User: What is the target, and where is its site?

Reply: It is a DUF6508 domain-containing protein from Carnobacterium divergens, possibly just one domain of it. The site spans helices and nearby loops, mixing acidic, basic and nonpolar side chains. Everything said here about structures and binding is computed, not measured.

User: The target sequence is: MELDKKLVKNRLISFEKIIIDAQSQEHIDLGLDEINNFFTALDATDFIEIFDYNKWVKSINFDINSSEALANLDFETLRKVITYHVRIDRFIEGHLEELIKNGYFLNFIKVLKNK

The starting binder, a nanobody, is: QVQLQESGGGLVQAGGSLRLSCAASERSFSIRAMGWFRQGPGKEREFAAAINRRGGLTYYADSVKGRFTISRDNDKNTVYLQMNSLKPDDTAVYYCAASRSFVVKFLPEEDQYNYWGQGTQVTVSS

The predicted pose of the binder on its target:
């Protein structure tokens, strides 16, 4: 089933306030806080995709951790980047929390608005 | 390290009900979902049900949908599996599992789970 890019974009950008609020918190509980709804939406809209992210990450020519790199990515590459970070979080304690706190996900939303 | 302990297994007649419990040894902010798997005699282990930590999203295997209900009590770090209308084919060892992943669409996959319980036997007599 092909992704409805416009519908998914509109759904995800609606979380900007929740992401800003989470970024300002000293401690984030991804399992219980309202920010959970954003990550749930990434899954429910199929923005998170199935692919070999371990192989793919070895083939890219940009810094996947760089917030600034996001602006130059097309929509499909942006999906793969976000999928990668969401998928690896189960192996790295605090990974998504750090990306919220350092502004990575806020910048993702701002970039997504322009796609 | 999180340890999971299942309870509530036993022998029940077909058409009956059981409630399984799984207690986690500690509250962990990195655990974002829990699930139940089962392995019947001579079968591969299969997914039964999963729930995210907030409790708003649940997934069920087709074979148990409508008969089993997964729920959780965050204050007790405990997840439950209410099993109604039990059939002999539900006979299995039931395993509780916990995942650091919150991507619910992948929770039926065993490799998404970081911690596993020892299992509790459920036997449904005809």
């Amino acid at each position: 089933m092909e992704l409805d890019k416009k519908l998914v974009k509109n759904r995800l950008i609606s979380f900007e306030k929740i992401i800003i609020d989470a970024q300002s918190q000293e401690h984030i509980d991804l399992g219980l806080d309202e920010i959970n709804n954003f990550f749930t939406a990434l899954d429910a809209t199929d923005f998170i995709e199935i692919f070999d992210y371990n192989k793919w990450v070895k083939s890219i020519n940009f810094d996947i951790n760089s917030s600034e790199a996001l602006a130059n990515l097309d929509f499909e590459t942006l999906r793969k980047v976000i999928t990668y970070h969401v998928r690896i979080d189960r192996f790295i304690e605090g990974h998504l929390e750090e990306l919220i706190k350092n502004g990575y996900f806020l910048n993702f939303i701002k970039v997504l608005k322009n796609k | 390290q999180v340890q999971l302990q299942e309870s509530g297994g036993g022998l029940v007649q077909a058409g009956g009900s059981l409630r399984l419990s799984c207690a986690a040894s500690e509250r962990s902010f990195s655990i974002r979902a829990m699930g139940w798997f089962r392995q019947g005699p001579g079968k591969e282990r299969e997914f039964a049900a999963a729930i995210n930590r907030r409790g708003g999203l649940t997934y069920y295997a087709d074979s148990v949908k409508g008969r089993f209900t997964i729920s959780r009590d965050n204050d007790k770090n405990t997840v439950y599996l209410q099993m109604n209308s039990l059939k002999p084919d539900d006979t299995a060892v039931y395993y509780c599992a916990a995942s650091r992943s919150f991507v619910v669409k992948f929770l039926p996959e065993e490799d998404q789970y970081n911690y596993w319980g020892q299992g509790t036997q459920v036997t449904v007599s005809s």

Reply: Numbering runs sequentially along each chain, with no antibody scheme. Each candidate is built from, and compared with, the best design so far, called the template. That is initially the starting nanobody, which the predictions cannot place reliably, so its contacts are unknown.

User: What does R53W, in the binder's CDR2, do?

Reply: Predicted binding is about the same. Trading a charge for an aromatic ring leaves the pose uncertain, and the template stays.

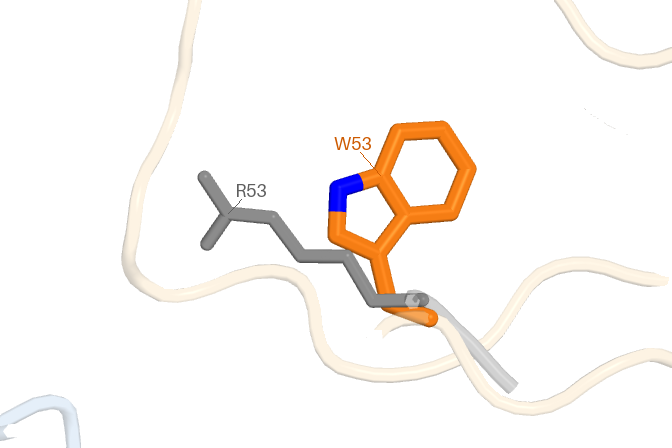
R53W, with the old binder overlaid on the new pose, in close-up colours of gray for old side chains, orange for new and blue for target residues, though none is near enough here. Here and below, any dashes link polar atoms that lie close in one sampled model; a bond that most other predictions lack is treated as absent in the text.

User: How about R32K in CDR1 with V104Q in CDR3?

Reply: The pair weakens predicted binding and is dropped. One mutation keeps a positive charge and the other adds polarity, but without a reliable pose, contacts offer no explanation.

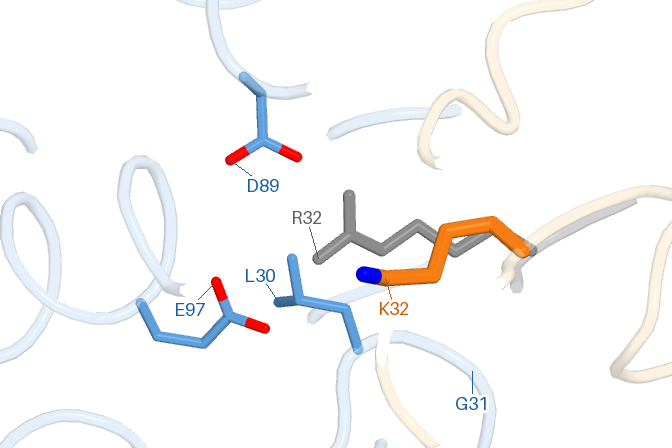
R32K beside target L30, G31, D89 and E97.

User: And S101Y, in CDR3?

Reply: Predicted binding is weaker, so serine stays. Tyrosine is much bulkier, but the placement is too uncertain to blame crowding.

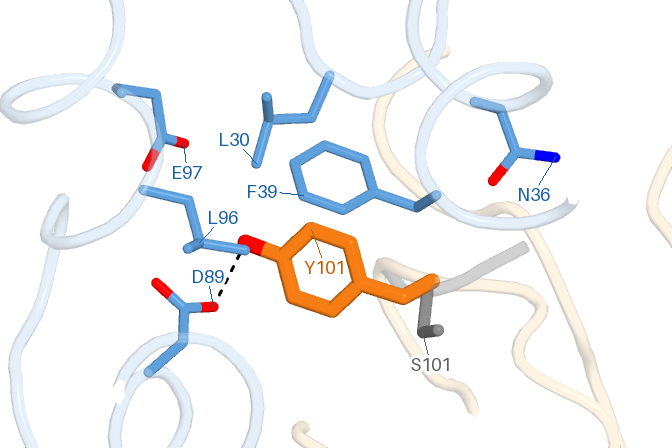
S101Y near target N36, F39, D89 and L96, with the old binder overlaid on the new pose.

User: What if CDR2 takes R54Y and L57I together?

Reply: This candidate is predicted to bind more weakly and is set aside. It has no dependable pose, and the mutations' effects cannot be separated.

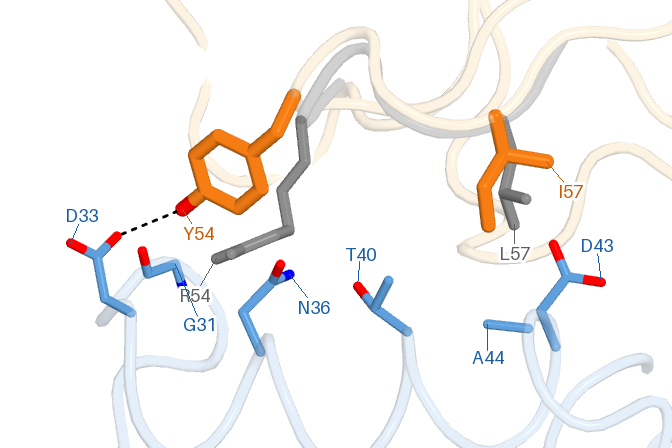
R54Y and L57I near target D33, N36, T40 and D43, with the old binder overlaid on the new pose.

User: What about Q112E, in CDR3?

Reply: Predicted binding is stronger, and this becomes the template. A confident pose emerges, with E112 forming salt bridges to the target's R87 and R90 and resting against R90. Glutamate is about the size of glutamine, so its negative charge is probably what anchors the loop to these arginines.

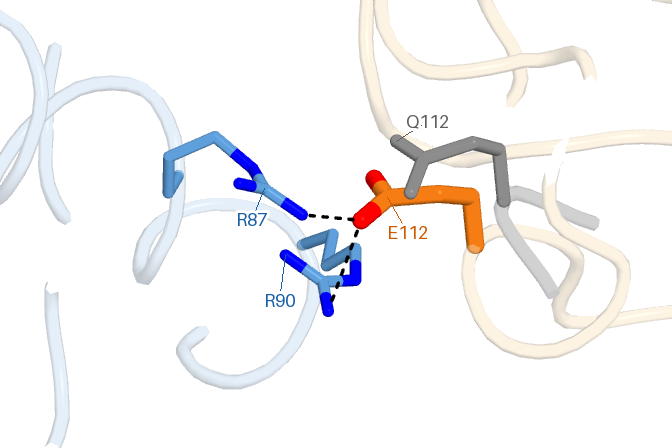
Q112E with target R87 and R90.

User: Binder R53 now lies against target G31, and binder F106 against I48, E49, I50 and R87. What do R53F and F106Q do?

Reply: They make predicted binding much weaker, and the template is unchanged. The pose becomes unreliable again. Polar glutamine may be a poor partner for the target's isoleucines, though R53F could also contribute.

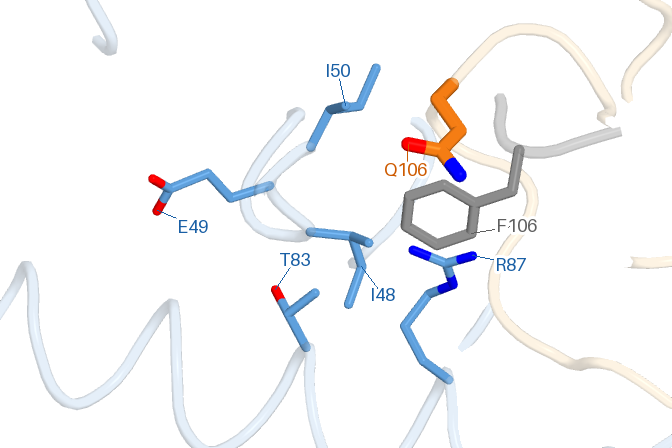
F106Q, overlaid on the earlier pose, near target I48, E49, I50 and R87.

User: In CDR3, K105 forms a salt bridge with target D46, hydrogen-bonds to the I48 backbone and touches I48 and I50, a patch it shares with F106. How does K105Y with F106W fare?

Reply: Predicted binding is far weaker, so neither is kept. No trustworthy pose remains. Tyrosine cannot replace the salt bridge, and the larger rings may crowd the patch, but either mutation could be responsible.

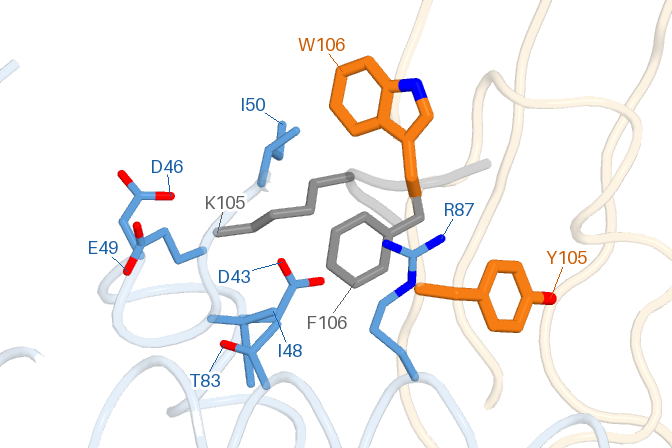
K105Y and F106W, overlaid on the earlier pose, near target D46, I48, I50 and R87.

User: N52, in CDR2, only grazes target T40. What happens with N52V?

Reply: There is little change in predicted binding, and the template stands. V52 makes no lasting contact, while binder R53 leaves G31 and binder L57 leaves T40 and D43. These CDR2 contacts seem to contribute little.

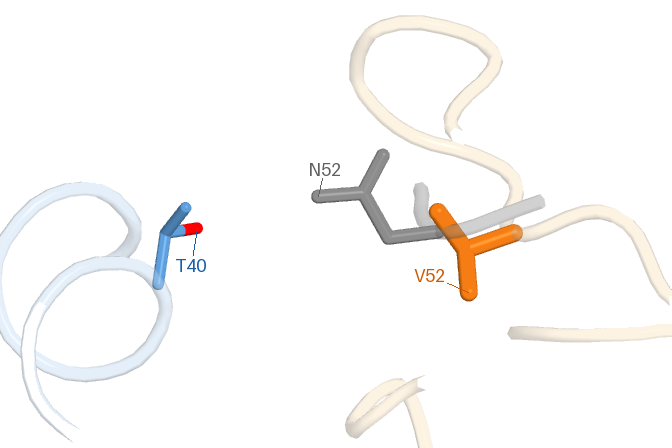
N52V beside target T40.

User: With R53 still against G31, and F106 against I48, E49, I50 and R87, what about R53W plus F106M?

Reply: Together they strengthen predicted binding, and both join the template. W53 just brushes G31 and L32, while M106 sits against I50 and R87. Binder V103 gains contact with I48, and L57 loses D43. Flexible, nonpolar methionine may fit this patch more easily than a ring. Still, it cannot take sole credit, since R53W was tried alone only before there was a reliable pose.

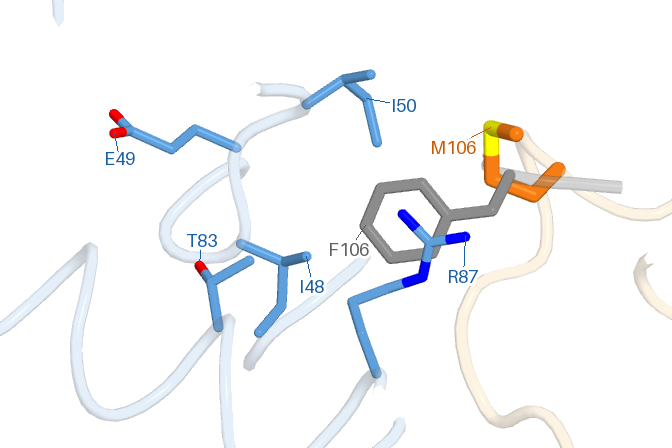
F106M among target I48, E49, I50 and R87.

User: Binder R54 hydrogen-bonds to the target's L32 backbone and leans on D33 and N36. F102, in CDR3, contacts L30, F39 and L96. What comes of R54N with F102Y?

Reply: The result is stronger predicted binding and a new template. Y102 stays against F39 and L96, and now touches and hydrogen-bonds to N36. N54 only skims N37, while W53 gains contact with D33 and a hydrogen bond to T40. Tyrosine plausibly suits a nonpolar patch with a polar rim, and the shorter residue at 54 may let W53 settle. Neither effect is isolated.

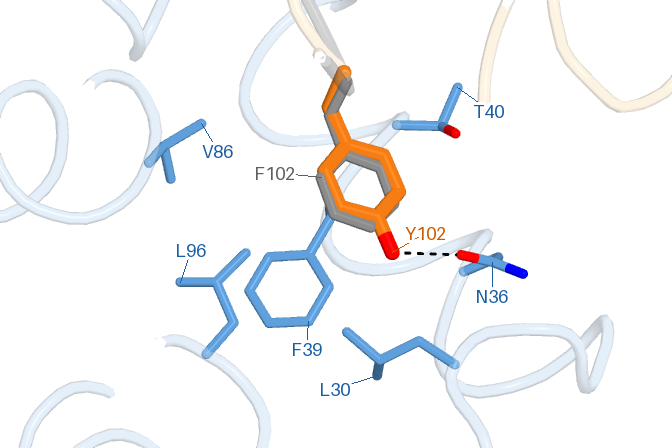
F102Y with target L30, N36, F39 and L96.

User: Binder R32 has a salt bridge to target D89. What does R32L do?

Reply: Predicted binding becomes much weaker, so arginine stays. L32 has no persistent target contact. Binder W53 loses D33, and Y102 loses its hydrogen bond to N36 while picking up L30. The salt bridge probably helps hold neighbouring loops in position too.

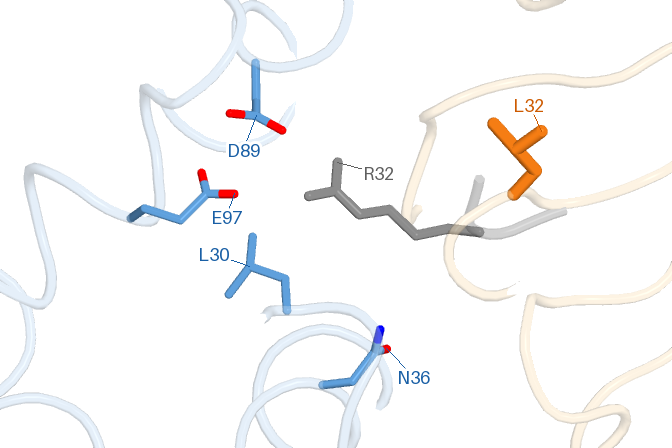
R32L near target L30, N36, D89 and E97.

User: Binder N54 makes only glancing contact with N37. How about N54S?

Reply: Serine gives weaker predicted binding and is not adopted. S54 does form a hydrogen bond to target N36, so the contacts do not explain the loss. An added hydrogen bond is no guarantee of improvement.

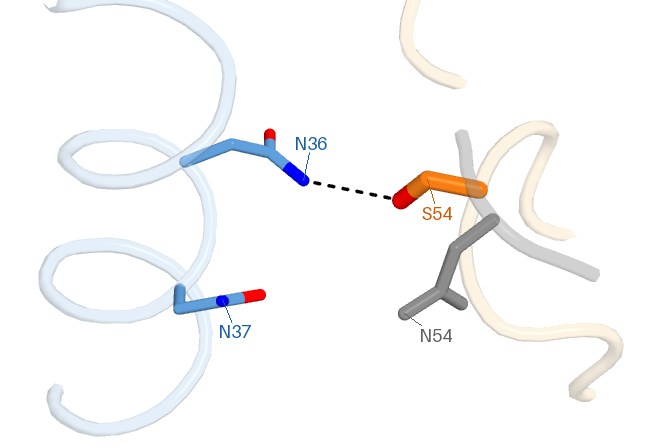
N54S beside target N36 and N37.

User: In CDR3, R100 rests on target R90 and hydrogen-bonds to its backbone. Y102 contacts N36, F39 and L96, with its hydrogen bond to N36. What about R100E and Y102W?

Reply: Predicted binding is far weaker, and the template holds. E100 hardly reaches R90. W102 hydrogen-bonds to D89 and spreads across L30, N36, F39, V86 and L96. Binder F29 gains contact with D29, and L57 with D43 and A44. However, the R32 salt bridge disappears, as do the hydrogen bonds from W53 to T40 and from binder N114 to the R90 backbone. The bigger ring may displace its neighbours, or glutamate may be unwelcome near acidic D89.

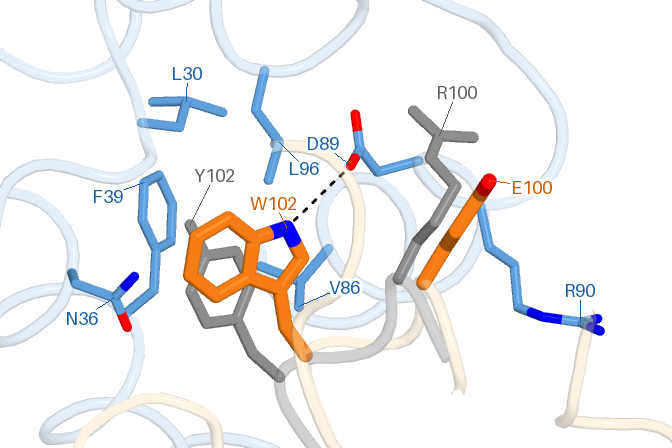
R100E and Y102W with target N36, F39, D89, R90 and L96.

User: V103, in CDR3, nestles against target D43, I48 and R87. What does V103L change?

Reply: It makes predicted binding much weaker, so valine remains. L103 touches the same residues, so the contacts alone give no reason. The space may be too tight for a longer side chain.

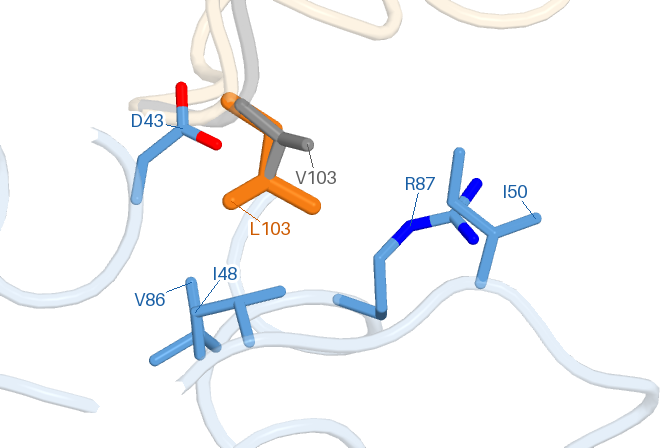
V103L among target D43, I48, V86 and R87.

User: Binder L57 has no consistent target contact at this point. What about L57V?

Reply: Predicted binding is stronger, and V57 enters the template. It makes no regular contact either, but binder S101 now rests against target R90. Any benefit is presumably indirect, perhaps through the way the loops sit.

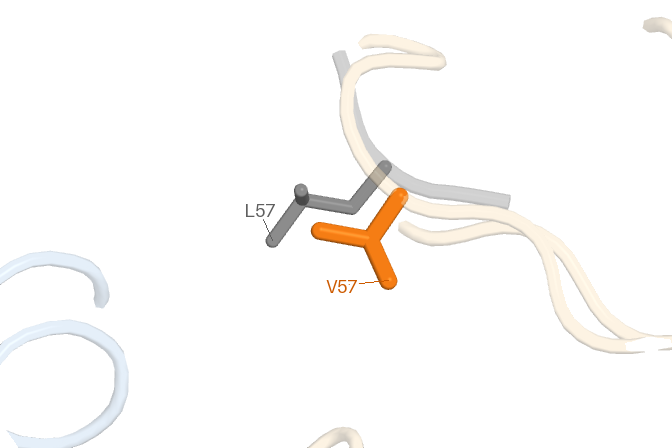
L57V, with no target residue near enough to draw.

User: Binder W53 lies along D33 and N36 and hydrogen-bonds to T40. K105 pairs with D46, hydrogen-bonds to the I48 backbone and touches I50. How do W53K and K105R fare?

Reply: This candidate's predicted binding is far weaker, and it is discarded. R105 keeps the lysine's contacts and adds a salt bridge to D43. K53 touches only G31, and S101 leaves R90. Losing the tryptophan's broad surface and hydrogen bond is a plausible cause, though arginine may also fit poorly.

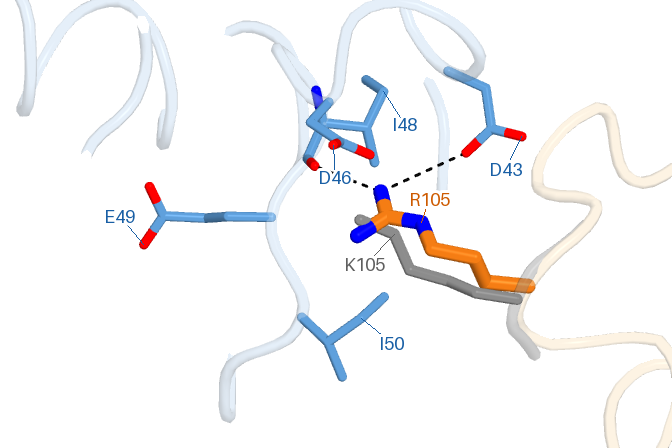
K105R with target D43, D46, I48 and I50.

User: In this template, V103 contacts target D43 and I48. What does V103I do?

Reply: Predicted binding comes out weaker, so the template keeps valine. I103 additionally reaches V86 and R87, and binder W53 gains N37. Isoleucine and leucine are each one carbon larger than valine and both do worse, which suggests a size limit.

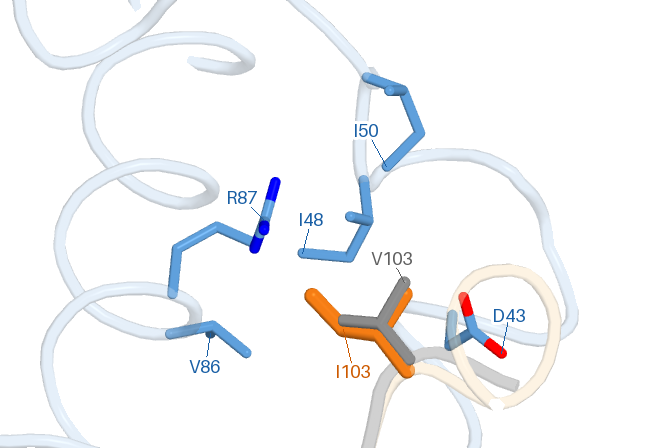
V103I among target D43, I48, V86 and R87.

User: Binder E112 forms salt bridges with R87 and R90 and rests against R90. What about E112A?

Reply: With alanine, predicted binding is much weaker, and glutamate stays. The salt bridges vanish. The backbones of binder A112 and D111 hydrogen-bond to R90 instead, and F29 loses G31. Since glutamine also does worse than glutamate here, the charge probably matters most.

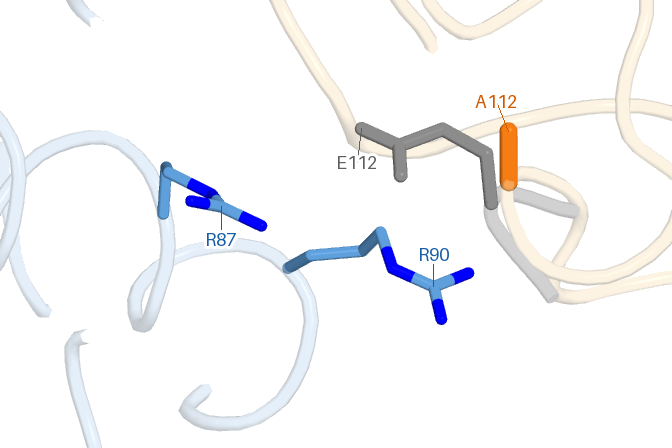
E112A with target R87 and R90.

User: Which design is best overall?

Reply: It is the template carrying R53W, R54N, L57V, F102Y, F106M and Q112E. Its predicted binding is far stronger than the starting nanobody's, and its interface is modelled with confidence.

Its sequence is: QVQLQESGGGLVQAGGSLRLSCAASERSFSIRAMGWFRQGPGKEREFAAAINWNGGVTYYADSVKGRFTISRDNDKNTVYLQMNSLKPDDTAVYYCAASRSYVVKMLPEEDEYNYWGQGTQVTVSS

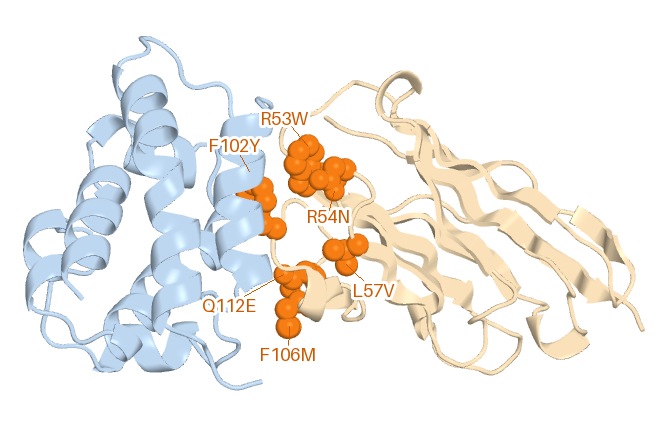
The final complex, with the target pale blue, the binder pale orange and side chains that differ from the start as orange spheres.

User: What does this target want from a binder?

Reply: The predictions favor an interface carried mainly by CDR3, with matched charges: glutamate at binder position 112 for target R87 and R90, arginine at 32 for D89, and lysine at 105 for D46. Binder R100, S101 and N114 gather around R90, and the V104 backbone hydrogen-bonds to D43.

They also favor closely fitting side chains, above all a small valine at 103 against D43 and I48. Tyrosine at 102 meets N36, F39 and L96, methionine at 106 covers I50 and R87, and tryptophan at 53 lies along D33, N36 and T40, although each of these arrives alongside another mutation. At the margins, asparagine at 54 and valine at 57 are preferred for reasons the contacts leave unclear.

The predictions argue against removing the charge at 32 or 112 and against enlarging 103. Less certainly, they disfavor tryptophan at 102 or 106, glutamine at 106, glutamate at 100, lysine at 53 and replacing K105, all tried only in pairs. Extra contacts alone do not mean stronger predicted binding.